A binder for this site on the Bacillus protein annotated as tRNA-Val4 has to accommodate mixed chemistry: acidic side chains lie near aromatic loop residues, and nonpolar strand residues are interspersed with polar groups that need hydrogen-bond partners if buried.

Target sequence: MKYTYRIYEGPLNTLMIELPEKISLVADLLEDDIHSNHGIQYLDKVLNRELDFLEISGNSCNLEIQADYTKILHRFYEDGENTCEIETIELKNLMLVWLAEYENHLRNRDSN

Starting minibinder, 81 residues: NLIEEVQLVSPGGLSATLKSDGEIRLRTEPGKKATKEQQIEFLKQAFAKIEKVAAKVKDKELRADVEYSAARVYNMILKLQ

The starting design met the target mainly through its second helix, with further contacts from its first helix and third strand. All structures and outcomes here were computed predictions, and none was measured at the bench.

## Variant 1: Q39K

Q39K, in the first helix, was predicted to strengthen binding and became the baseline. Gln39 had rested against target Phe76. Lysine kept that contact, hydrogen-bonded to the backbone of target Arg75 and Phe76, and formed a salt bridge with Glu78. Binder Lys36 also paired with target Asp79, suggesting that positive charge suited this acidic loop.

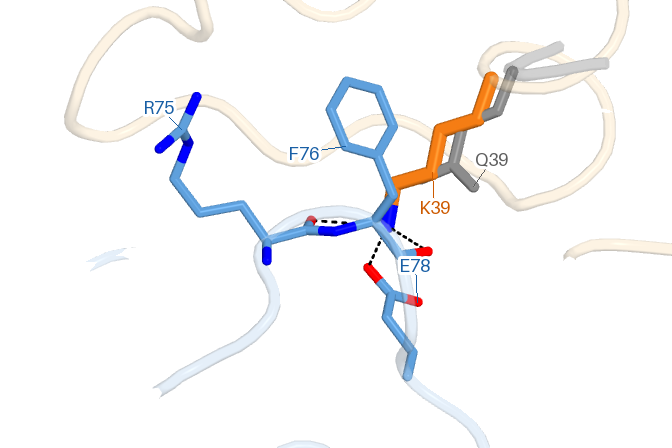
Q39K with target Arg75, Phe76 and Glu78, showing the old side chain in gray, the new in orange and target residues in blue. Here and below, any dashes link polar atoms that lie close in one sampled model; the discussion ignores those that don't recur across predictions.

## Variant 2: R25A

R25A, in the third strand, left predicted binding about the same and was not kept. Arginine and alanine both only grazed target Asn59, so the long, charged side chain apparently contributed little to the interface.

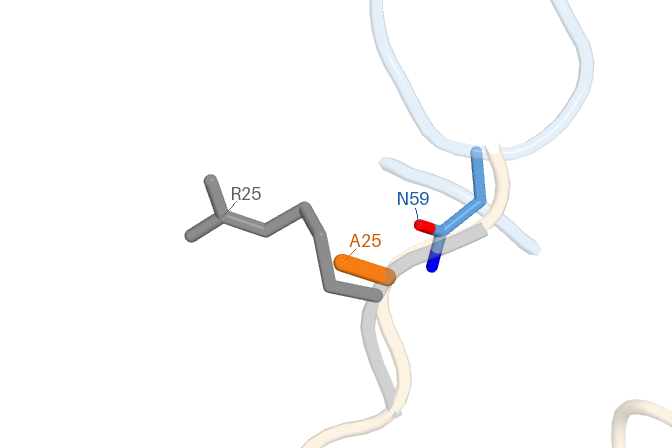
R25A beside target Asn59.

## Variant 3: E23F

The third-strand edit E23F was predicted to weaken binding and was dropped. Glu23 had scarcely reached target His35, whereas phenylalanine lay against it. The added contact brought no benefit, and the contacts alone did not explain the decline.

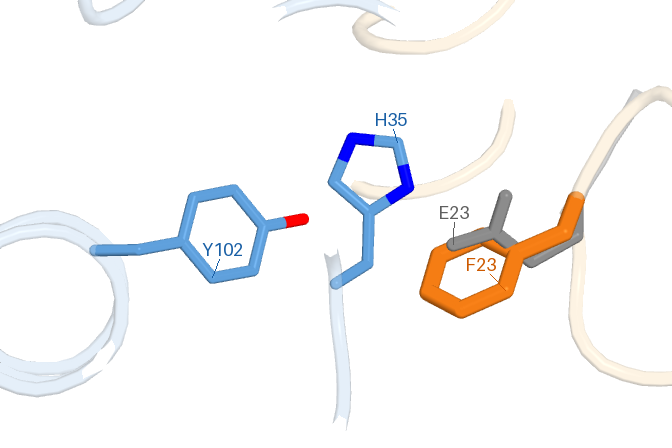
E23F with target His35 and Tyr102.

## Variant 4: L26H

With L26H, also in the third strand, binding was predicted to weaken greatly, and the baseline stood. Leu26 had made a backbone hydrogen bond to target Asn59 and nestled against Asn59 and Phe76. The variant could not be placed reliably on the target. A polar ring may have fitted poorly in the space leucine had filled.

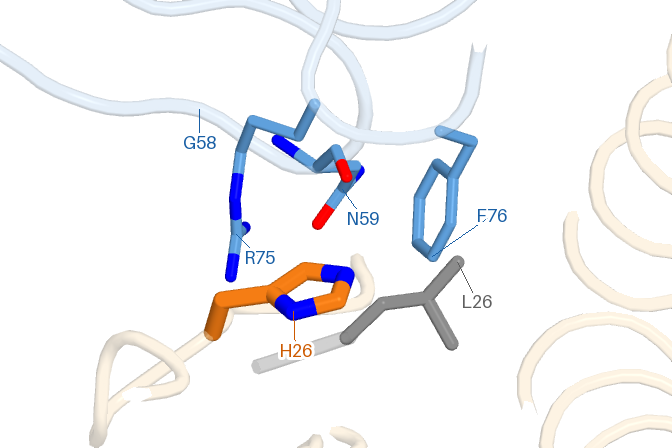
L26H with target Gly58, Asn59, Arg75 and Phe76.

## Variant 5: K79A

K79A, near the end of the second helix, was predicted to weaken binding sharply and was rejected. Lys79 had formed salt bridges with target Asp28 and Glu31 while lying along Tyr77. Alanine retained only the Tyr77 contact, which pointed to lost charge pairing as the likely cost.

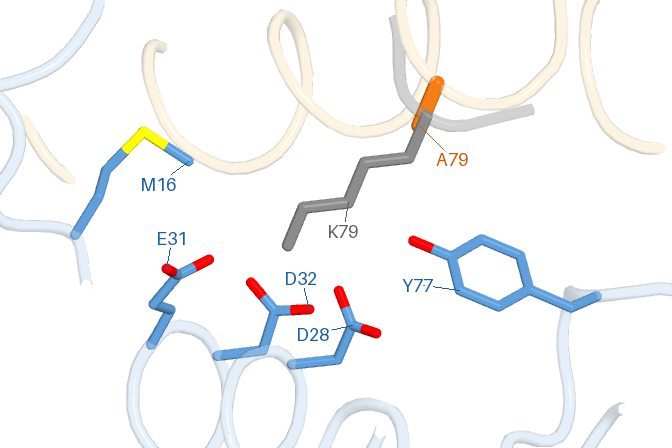
K79A with target Asp28, Glu31, Asp32 and Tyr77.

## Variant 6: A71G

A71G, midway along the second helix, was predicted to strengthen binding greatly and joined Q39K in the baseline. Ala71 had pressed on target Leu12, while glycine only brushed Leu12 and Thr14. Binder Phe47 now reached Leu12, binder Tyr74 met target Pro11, and Lys33 replaced Lys36 as the partner of target Asp79. Glycine usually destabilizes a helix, but removing the methyl group may have let the surrounding side chains settle closer to the target.

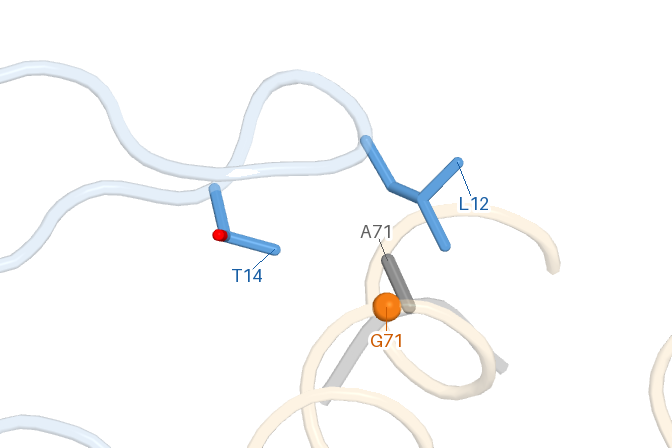
A71G beside target Leu12 and Thr14.

## Variant 7: Y68I

Y68I, in the second helix, was predicted to weaken binding severely and was discarded. Tyr68 had contacted target Thr14 and Tyr102 and hydrogen-bonded to the Leu15 backbone. Isoleucine lost these interactions and leaned on target Arg109 instead. Contacts gained elsewhere apparently could not replace the ring's reach and its hydroxyl group.

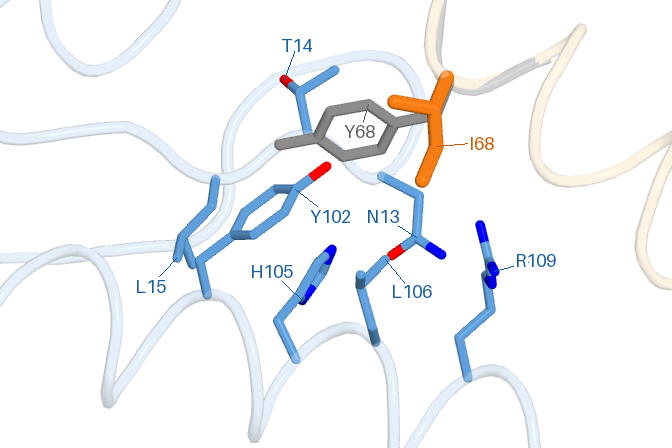
Y68I among target residues including Thr14, Leu15, Tyr102 and Arg109.

## Variant 8: L78M

Predicted binding was essentially unchanged by L78M, late in the second helix, so leucine stayed. Leu78 had only skimmed target Pro11, and methionine found no lasting contact, as might be expected at the rim of an interface.

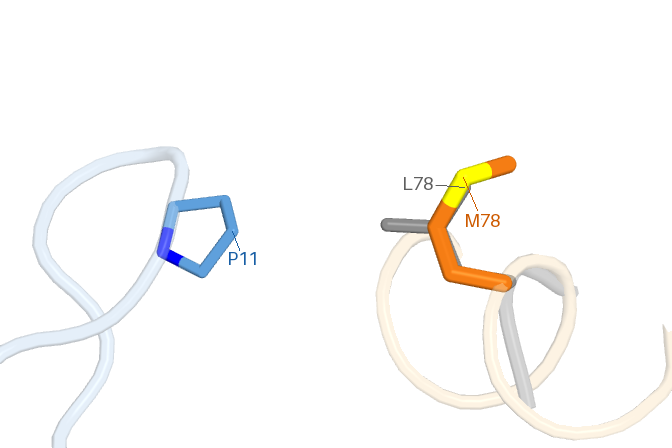
L78M near target Pro11.

## Variant 9: T28E

T28E, in the third strand, was predicted to weaken binding greatly and was not adopted. Thr28 had sat against target Arg75 and hydrogen-bonded to it. Glutamate exchanged this for a salt bridge with the same residue. The compact threonine may have fitted better, or the new charge may have been unwelcome near target Glu78 and Asp79.

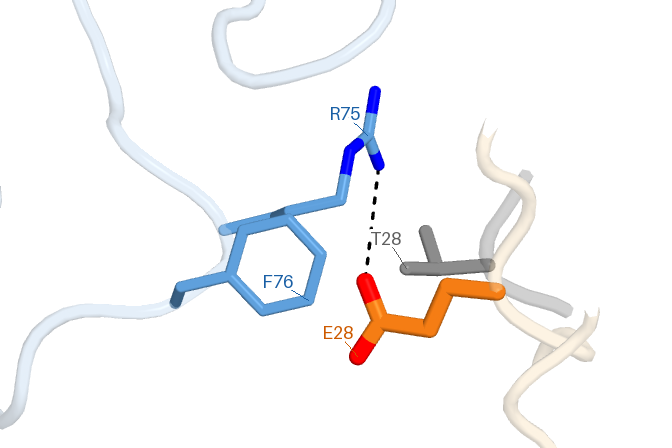
T28E with target Arg75 and Phe76.

## Variant 10: D65R

The charge reversal D65R, in the second helix, was predicted to weaken binding, leaving the baseline as it was. Asp65 had formed a salt bridge with target Arg109, whereas arginine made only a glancing contact with target Leu106. Losing that pair and bringing like charges into the same area probably accounted for the result.

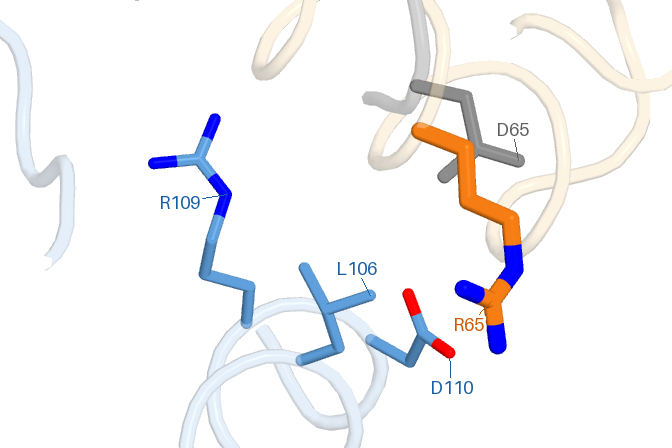
D65R with target Leu106, Arg109 and Asp110.

## Variant 11: L80W

L80W, at the end of the second helix, was predicted to weaken binding sharply and was dropped. Both side chains contacted target Phe76 and Tyr77, although the variant lost the salt bridge between binder Lys33 and target Asp79. The local contacts did not explain so large a change; the bulky indole may have disturbed the fit against this loop.

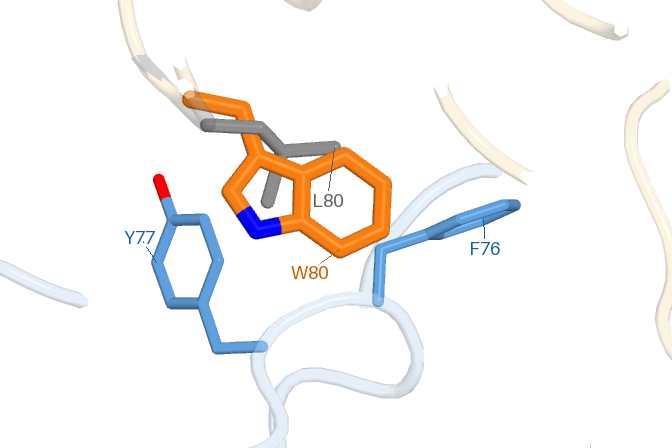
L80W beside target Phe76 and Tyr77.

## Variant 12: F42L

For F42L, in the first helix, binding was predicted to weaken greatly, and phenylalanine was retained. Phe42 had lain against target Phe76, but leucine held no consistent contact with the target. Hydrophobicity alone seemed insufficient without the length and flat face of the ring.

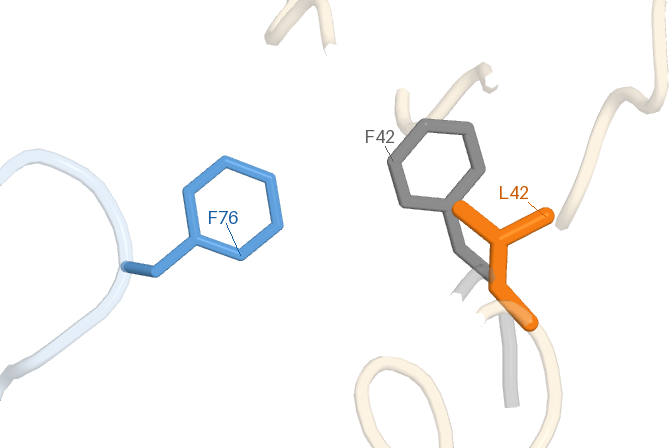
F42L beside target Phe76.

## Variant 13: Y74I

Y74I, in the second helix, was predicted to weaken binding and was set aside. Tyr74 had covered target Pro11 and Leu12. Isoleucine reached only Leu12, and binder Phe47 lost its own contact with that residue. The broad ring probably covered this nonpolar patch better than a short, branched side chain could.

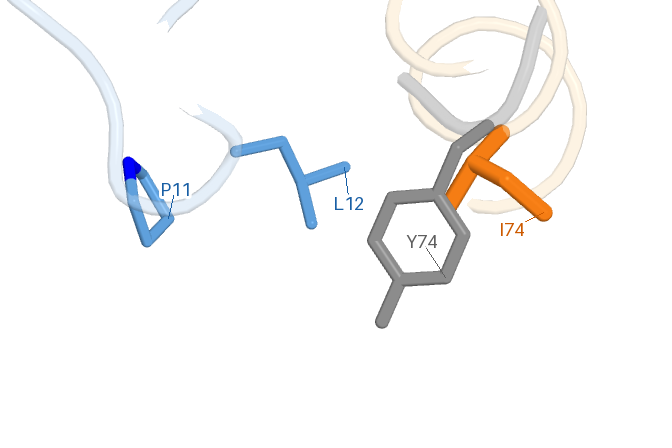
Y74I with target Pro11 and Leu12.

## Variant 14: R72I

R72I, in the second helix, was predicted to strengthen binding greatly and was carried into the baseline. Arg72 had formed salt bridges with target Glu31 and Asp32 and a hydrogen bond to the Glu31 backbone. Isoleucine instead fitted against Asp32 and His35, while binder Lys79 gained a salt bridge with Asp32 and binder Met76 reached target Ser60. A compact side chain may have allowed a closer fit at a lower desolvation cost, leaving Lys79 to pair with the acids.

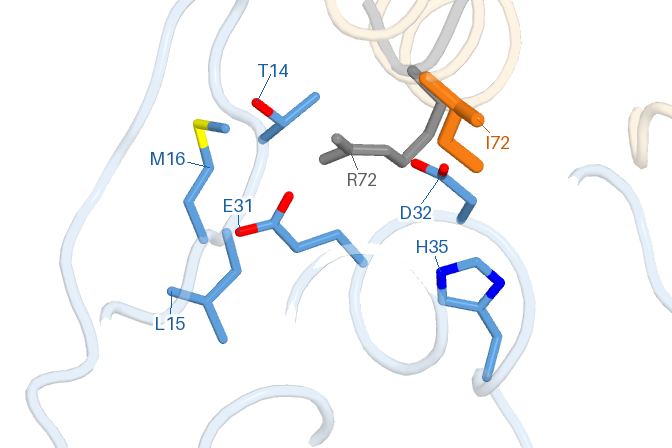
R72I among target residues including Glu31, Asp32 and His35.

## Variant 15: K60Y

K60Y, early in the second helix, made little difference to predicted binding and was not kept. Lys60 had hydrogen-bonded to the backbone of target Asn112, while tyrosine only brushed Arg109 and Asn112. That bond, at the target's chain end, was probably worth little.

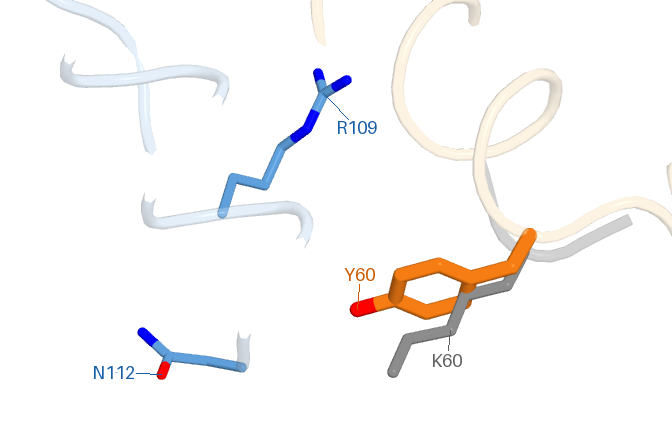
K60Y with target Arg109 and Asn112.

## Variant 16: I24L

I24L, in the third strand, left predicted binding roughly level, and the baseline kept isoleucine. A backbone hydrogen bond to target Asn59 gave way to packing against the same residue, suggesting that either aliphatic isomer was tolerated.

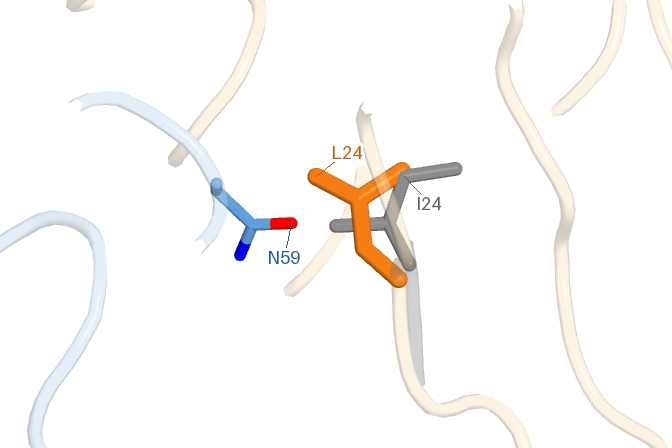
I24L beside target Asn59.

## The final design and the target's preferences

The best design overall was variant 14, which combined Q39K, A71G and R72I. It was predicted to bind far more strongly than the starting design, and its interface was modelled with confidence.

Final sequence: NLIEEVQLVSPGGLSATLKSDGEIRLRTEPGKKATKEQKIEFLKQAFAKIEKVAAKVKDKELRADVEYSAGIVYNMILKLQ

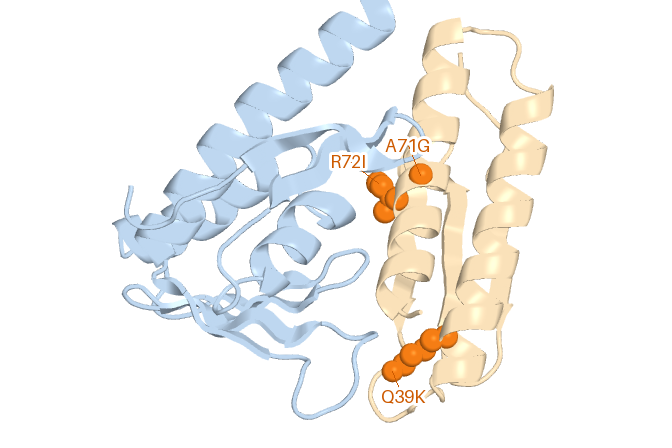
The final complex, with the target in pale blue, the binder in pale orange and side chains that differ from the start as orange spheres.

Around the target's Phe76 loop, the predictions favored a closely fitted set of binder residues: leucines at 26 and 80, an aromatic ring at 42, a small hydrogen-bonding threonine at 28 and lysine at 39. Along the second helix, they favored tyrosine at 68 to reach the target's Leu15 backbone and at 74 to cover Pro11 and Leu12, with glycine at 71 and a compact nonpolar side chain at 72. The charge pairs with the clearest support were binder Lys79 against the target's acidic helix and binder Asp65 against target Arg109.

Binder positions 24, 25, 60 and 78 tolerated the substitutions tried. The predictions argued against replacing the interface aromatics with aliphatic residues, placing large rings at 23 or 80, introducing histidine at 26, and removing the charge at 79 or reversing it at 65. They also gave no automatic reward for a salt bridge: at both 28 and 72, they favored the smaller, uncharged side chain over the one that formed an ion pair.